# Substitutions in a nanobody against ClpS

The starting design is a 118-residue nanobody against ClpS, the ATP-dependent Clp protease adapter protein from Pseudomonadota. Structures and binding changes alike are computed by a prediction model, not measured.

Target: MSDKKAPKTVNKSDTIEKVETKLRPPSMYNVLLHNDDYTPMDFVIDVLQQFFRLDNQKATEVMLNVHYKEVGICGTFSAEIAETKVMQVMNYARQNEHPLRCSMEKES

Starting binder: EVQLVESGGGLVQPGGSLTLSCAASGSTSLIFITAWYRQAPGKKRELVAGIISNGVTFYADSVKGRFTISRDNAKNSVYLQMNSLRAEDTAVYYCAVKGRGLGSEEHWGQGTLVTVSS

Structure prediction before any mutation:
């Protein structure tokens, strides 16, 4: 495999670059739920249990953070997994006709 | 549309116990969270404890292990059992309820005074 300089952002090329690839710790992302006036609180708990595998107590704690603090952290994942979680939650919310918003942000 | 009546406040010695009651009437089927708040003179109102329609309870760190919230659905009432009371627990205690919507607003009771004094 051909070698290339290792920029801070990853190009899509592939695989094993011998020789001189500088490795960096993978970036991790928080997946967030955001407050709104209409999404039912029990739907938010269901999302957290179904897509983030939180138990009832923890899911409720995250939902309360969304309600009281405008945002709740559902979990922390690699970029690809976080993107998948966001898409799954957004699709599920829209299928159930709720305006719930899910996003991701880089963990610093 | 929901009315809340708090009761059970009073004067109690440090280390003592008191039970507060919040009775709800009106459109009570819409209630998703019932919570107790308190406000001491010169302080901001702060969350003390709450109970969710699914039975989950939550507490401020300052009261964990001393206070217990419970609900009697038949009486549309929520109770706050306060044990091991301290002078810093002196405050007006308010019951509030919230509907199902994620950003729902609180509906408040009139408050009941708790004084912890020697």
């Amino acid at each position: 495999m051909s070698d290339k300089k290792a920029p801070k952002t990853v190009n899509k090329s592939d695989t094993i670059e011998k020789v001189e690839t500088k490795l960096r710790p993978p970036s991790m992302y928080n997946v967030l739920l955001h407050n709104d006036d209409y999404t039912p609180m029990d739907f938010v708990i269901d999302v957290l249990q179904q897509f983030f595998r939180l138990d009832n107590q923890k899911a409720t704690e995250v939902m309360l953070n969304v309600h009281y603090k405008e945002v709740g952290i559902c979990g922390t994942f690699s970029a690809e997994i976080a993107e998948t979680k966001v898409m799954q939650v957004m699709n599920y919310a829209r299928q159930n006709e709720h305006p719930l918003r899910c996003s991701m942000e880089k963990e610093s | 549309e929901v009315q809340l009546v708090e009761s059970g406040g009073g004067l109690v010695q440090p280390g003592g116990s008191l039970t507060l009651s919040c009775a709800a009437s009106g459109s009570t089927s819409l209630i998703f969270i019932t919570a107790w708040y308190r406000q001491a003179p010169g302080k901001k109102r702060e969350l003390v404890a709450g109970i969710i329609s699914n039975g989950v309870t939550f507490y401020a760190d300052s009261v964990k292990g001393r206070f217990t919230i419970s609900r009697d659905n038949a009486k549309n009432s929520v109770y706050l059992q306060m044990n091991s009371l301290r002078a810093e627990d002196t405050a007006v205690y308010y019951c509030a309820v919230k509907g199902r919507g994620l950003g729902s607003e609180e509906h408040w009771g009139q408050g009941t005074l708790v004084t912890v004094s020697s």

Numbering is sequential along each chain, without an antibody scheme. The binder's CDR3 lies along the target's N35–P40 loop, with binder L102 nestled between that loop and the neighbouring helices. CDR2 covers target T60 and L64, CDR1 meets target M41 and D42, and framework Y37 hydrogen-bonds to target Y68.

Every substitution is in the binder. Each mutant is built from and compared with the reference, meaning the best design so far.

## E106->Y

E106, in CDR3, has no stable contact with the target. With tyrosine there, the binder is predicted to bind worse. The ring touches and hydrogen-bonds to target Y68, while binder K98 trades target Y68 for M41. That rearrangement may cost more than the new bond returns.

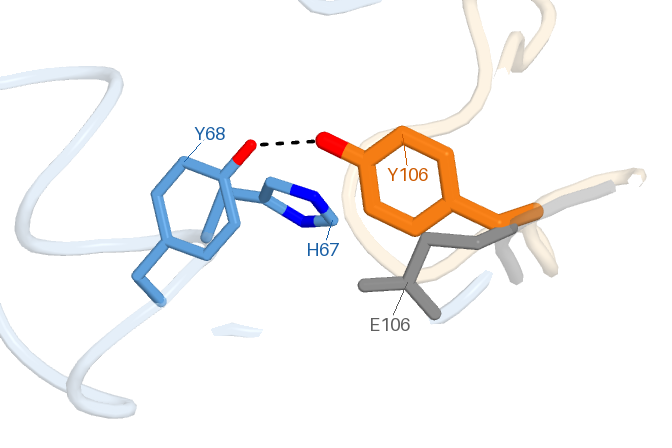
E106->Y near target H67 and Y68, with the old side chain gray, the new one orange and target residues blue. In every panel, a dashed line is a polar contact in that particular model; the text goes by what most predictions agree on, which may be fewer bonds.

## F32->V

F32, in CDR1, rests against target M41 and D42. Between mutant and reference, the prediction favors neither, so F32 stays. Valine keeps the M41 contact but loses D42, suggesting that the ring's extra reach adds little.

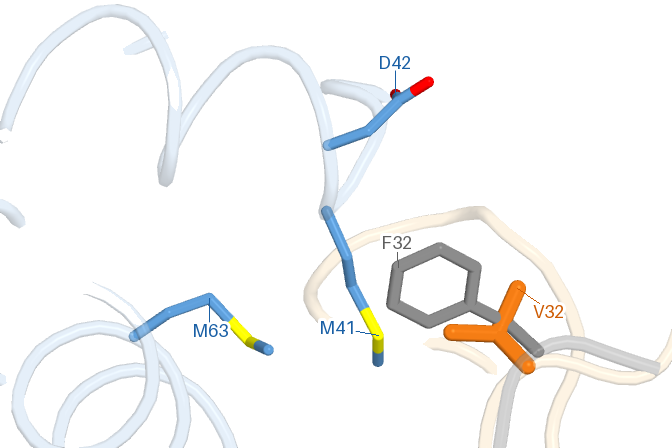
F32->V with target M41, D42 and M63.

## E106->F

Phenylalanine replaces the unengaged CDR3 glutamate. The binder's modelled hold is weaker. The ring meets target Y68, but binder K98 again loses that residue, and binder I52 loses target L64. As with tyrosine, the ring may be displacing useful packing.

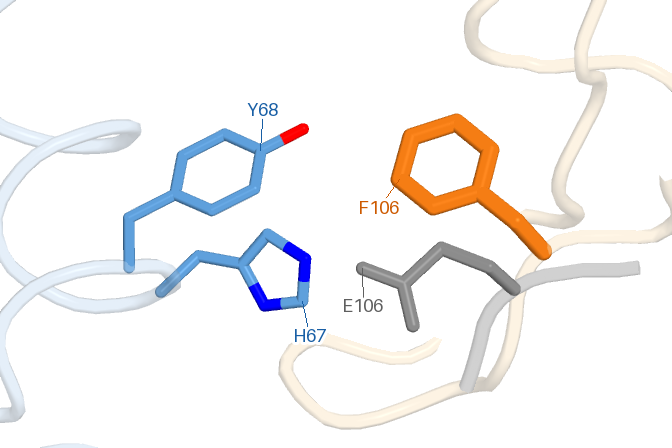
E106->F with target H67 and Y68.

## V56->Y and L102->R

V56, in CDR2, touches target T60. L102 sits among target N35, D36, T39, V44, M63 and V66, its backbone bonding to T39 and H67. Predicted affinity falls far behind the reference. The mutant cannot be placed reliably, so its contacts are unknown. Burying a charge in a largely nonpolar pocket is a plausible cause, though neither substitution is isolated here.

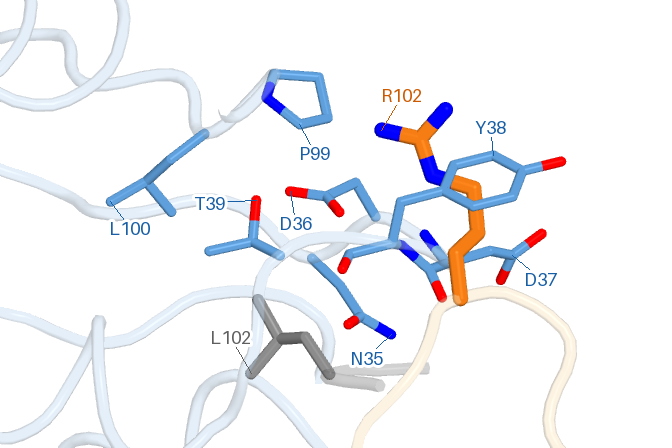
L102->R laid onto the earlier design's pose, with target N35–T39, P99 and L100.

## I52->L and V56->T

Both CDR2 residues touch target T60, and I52 also reaches target L64. With the pair substituted, the binder is expected to bind better, and this becomes the reference. Both keep T60, although L52 gives up L64. T56 adds a hydrogen bond to target N56, and binder Y37 settles against target Y68. Threonine offers a hydroxyl at about valine's size, which may help, but the gain belongs to the pair.

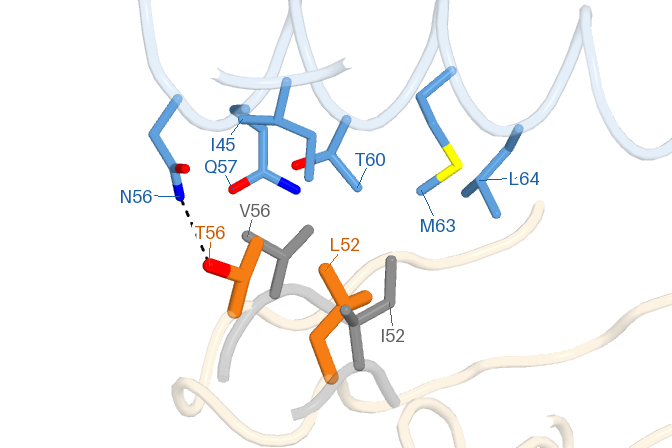
I52->L and V56->T with target N56, T60, L64 and neighbours.

## G101->L

G101, in CDR3, only grazes target D37, T39 and M41. Of the two designs, the mutant is the better predicted binder and is carried forward. Leucine lies against target Y38 and P40, and binder R100 also gains P40. Binder L102 shifts from target N35 and V44 toward M41 and H67, while binder K98 loses its bond to H67. Covering the loop's nonpolar rings probably outweighs the losses.

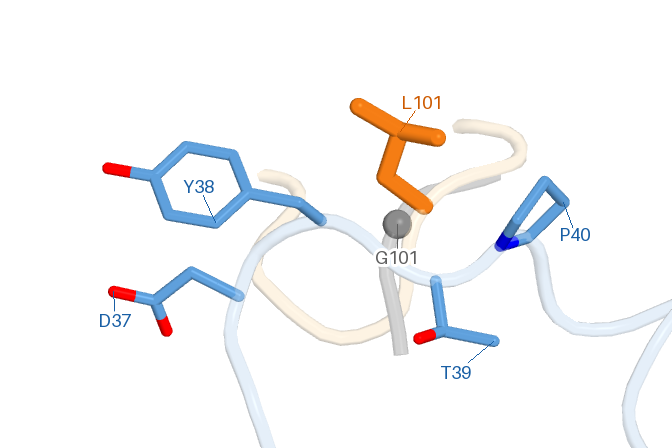
G101->L with target D37, Y38, T39 and P40.

## T56->L and G103->S

T56 bonds to target N56 and touches T60, while G103, in CDR3, now pairs its backbone with that of target D37. The computed hold is far weaker. Leucine touches N56 without bonding, and binder T57 loses its backbone bond to target Q57. Serine bonds to target D36 and D37. Lost CDR2 bonds or a shifted CDR3 backbone could each be responsible.

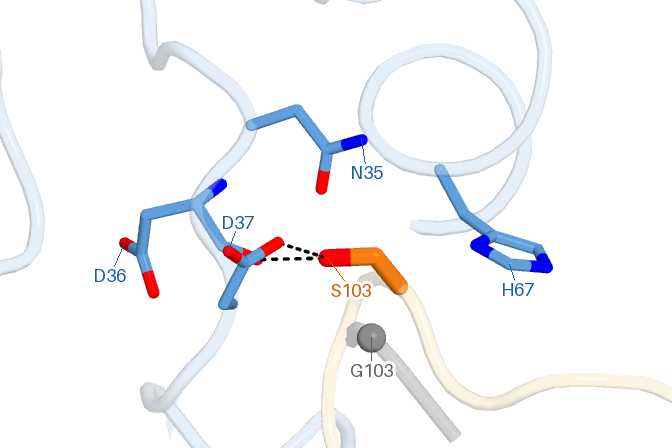
G103->S with target N35, D36, D37 and H67.

## L102->I

In the reference, L102 contacts target D36, T39, M41, V66 and H67. The mutant's predicted affinity comes out far behind. Isoleucine keeps those contacts and the backbone bonds, even adding target M63, so the contacts do not explain the drop. Branching next to the backbone may fit this pocket poorly.

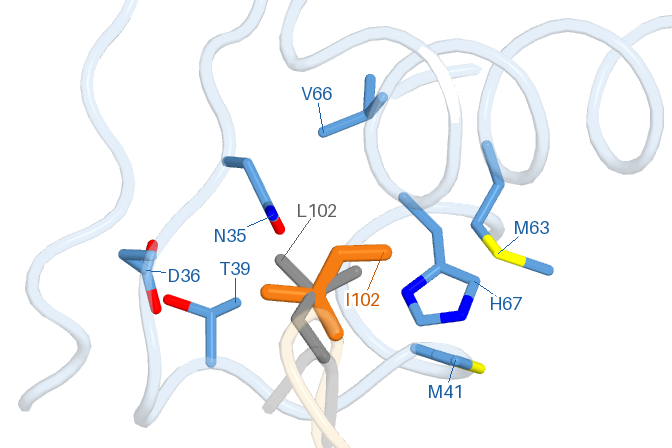
L102->I with target T39, M41, M63, V66, H67 and neighbours.

## R100->K and L102->Y

R100, in CDR3, touches target P40, pairs backbones with M41 and forms a salt bridge with D42, while binder L102 occupies the pocket. With both replaced, the model suggests worse binding. Lysine loses the salt bridge, tyrosine bonds to the backbone of target M63, and binder L101 leaves target Y38. The missing bridge or the bulkier ring could account for the loss.

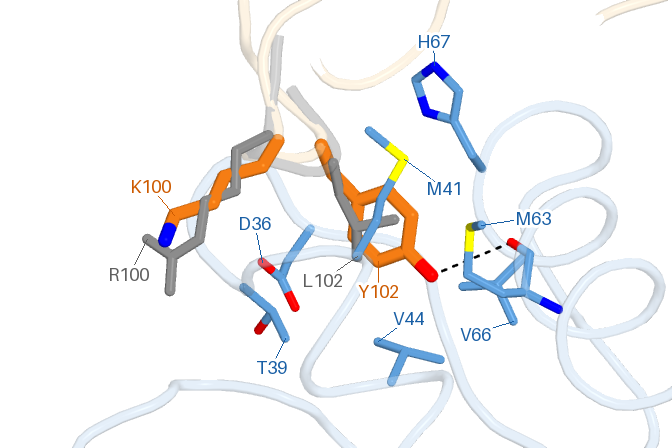
R100->K and L102->Y with target M41, V44, M63, V66 and neighbours.

## E106->I

E106 now brushes target H67 and Y68. Between this mutant and the reference, the prediction favors the reference by far. Isoleucine rests on H67, but the bonds from binder Y37 to target Y68 and binder T56 to target N56 disappear, as does binder L101's contact with target Y38. Such scattered losses suggest that the whole binder sits differently.

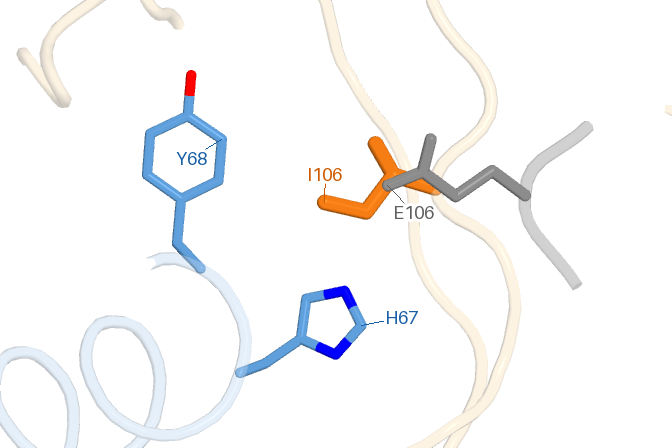
E106->I with target H67 and Y68.

## G103->N

G103 holds target D37 backbone to backbone. With asparagine, the predicted hold is weaker. The new side chain bonds to target N35 and D37, the backbone pairing moves to D36, and binder L102 shifts in its pocket. The serine-containing mutant shows a similar shift, so side chains here may disturb the loop's seating.

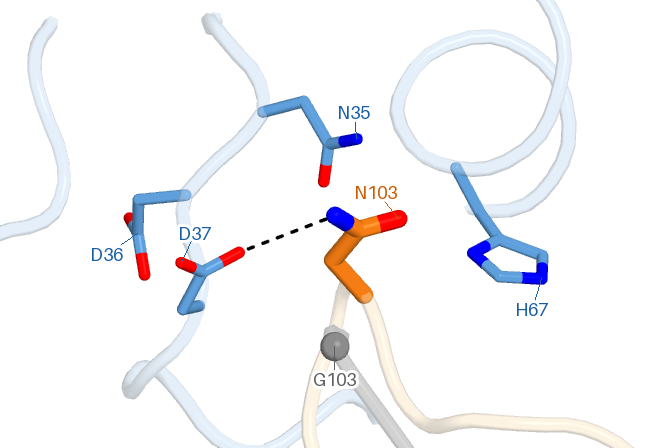
G103->N with target N35, D36, D37 and H67.

## G99->L

G99, in CDR3, makes only glancing contact with target M41. Computed affinity trails the reference by a wide margin. No dependable binding arrangement emerges. CDR3 may need glycine's small size or backbone freedom to take its shape.

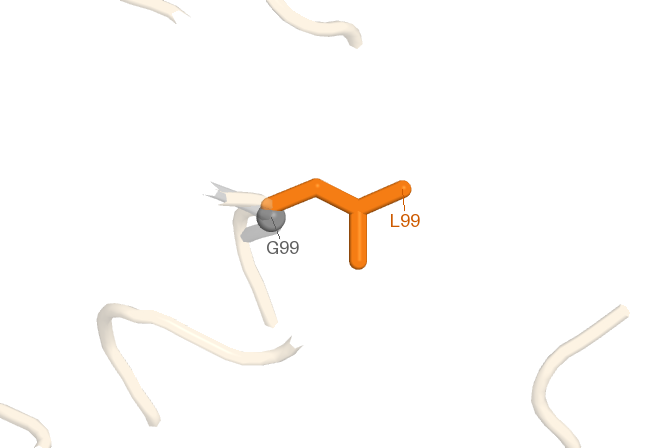
G99->L, with no target residue close enough to draw.

## E106->Y

Tyrosine again replaces E106, which skims target H67 and Y68 in a reference now carrying L52, T56 and L101. With it in place, the binder is predicted to bind better, and it becomes the reference. Y106 bonds to target Y68 as before, but nothing is lost elsewhere. The intervening substitutions probably let the ring fit without displacing other contacts.

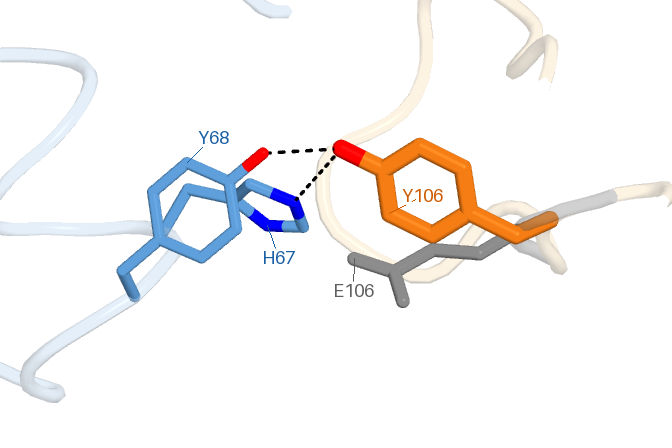
E106->Y with target H67 and Y68.

## R100->H

R100 engages target P40, M41 and D42. Of the two designs, the reference is the better predicted binder. Histidine keeps only the backbone bond to M41. Being shorter and mostly neutral, it is presumably a poor partner for D42.

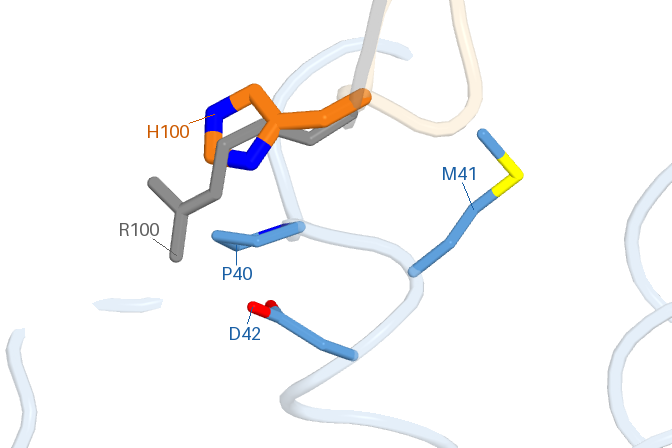
R100->H with target P40, M41 and D42.

## T56->Y

T56 bonds to target N56 and leans on T60. The mutant's modelled grip is weaker. Tyrosine spreads over target Q57, T60 and L64 but loses the N56 bond. Binder L52 leaves target T60, and binder T57 loses its bond to target Q57, suggesting that the ring crowds CDR2.

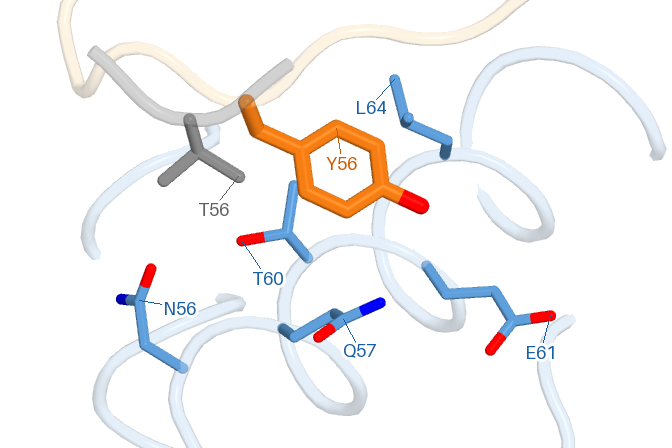
T56->Y with target N56, Q57, T60, E61 and L64.

## L52->I

L52, which touches target T60, reverts to isoleucine. Predicted affinity comes out about even, so L52 stays. Isoleucine only skirts target I45 and T60, while binder N54 gains a bond to target N56. This points to T56 as the likelier source of the earlier paired gain.

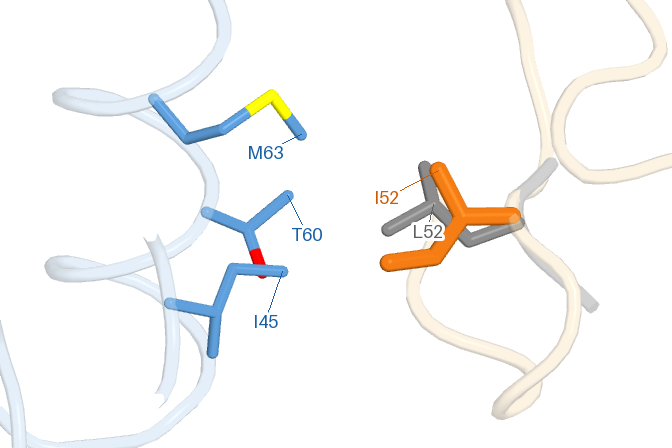
L52->I with target I45, T60 and M63.

## The final design and what ClpS wants

The best design carries I52->L, V56->T, G101->L and E106->Y. It is predicted to bind far better than the start, with a confidently modelled interface.

Final binder: EVQLVESGGGLVQPGGSLTLSCAASGSTSLIFITAWYRQAPGKKRELVAGILSNGTTFYADSVKGRFTISRDNAKNSVYLQMNSLRAEDTAVYYCAVKGRLLGSEYHWGQGTLVTVSS

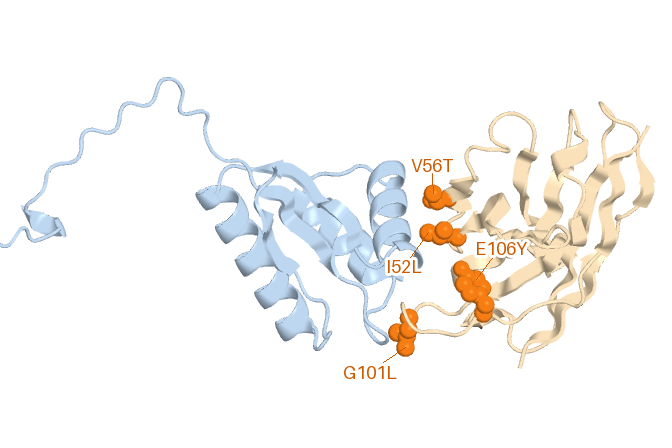
The final complex, with the target pale blue, the binder pale orange and side chains that differ from the start as orange spheres.

The predictions favor a binder anchored by CDR3: leucine at 102 in the pocket, leucine at 101 over target P40, arginine at 100 against target D42, and glycine at 99 and 103. In CDR2 they favor a small hydroxyl-bearing threonine at 56, facing target N56. Tyrosine at binder 106 helps only after the other substitutions are present. Binder 52 accepts leucine or isoleucine, and 32 tolerates valine in the starting design.

The predictions disfavor isoleucine at binder 102 or 106, histidine at 100, bulk at 56, and the tested replacements for glycines 99 and 103. Charged or aromatic residues at 102 also look unpromising, though they appear only in double mutants. A new contact is often not enough when it unsettles the existing ones.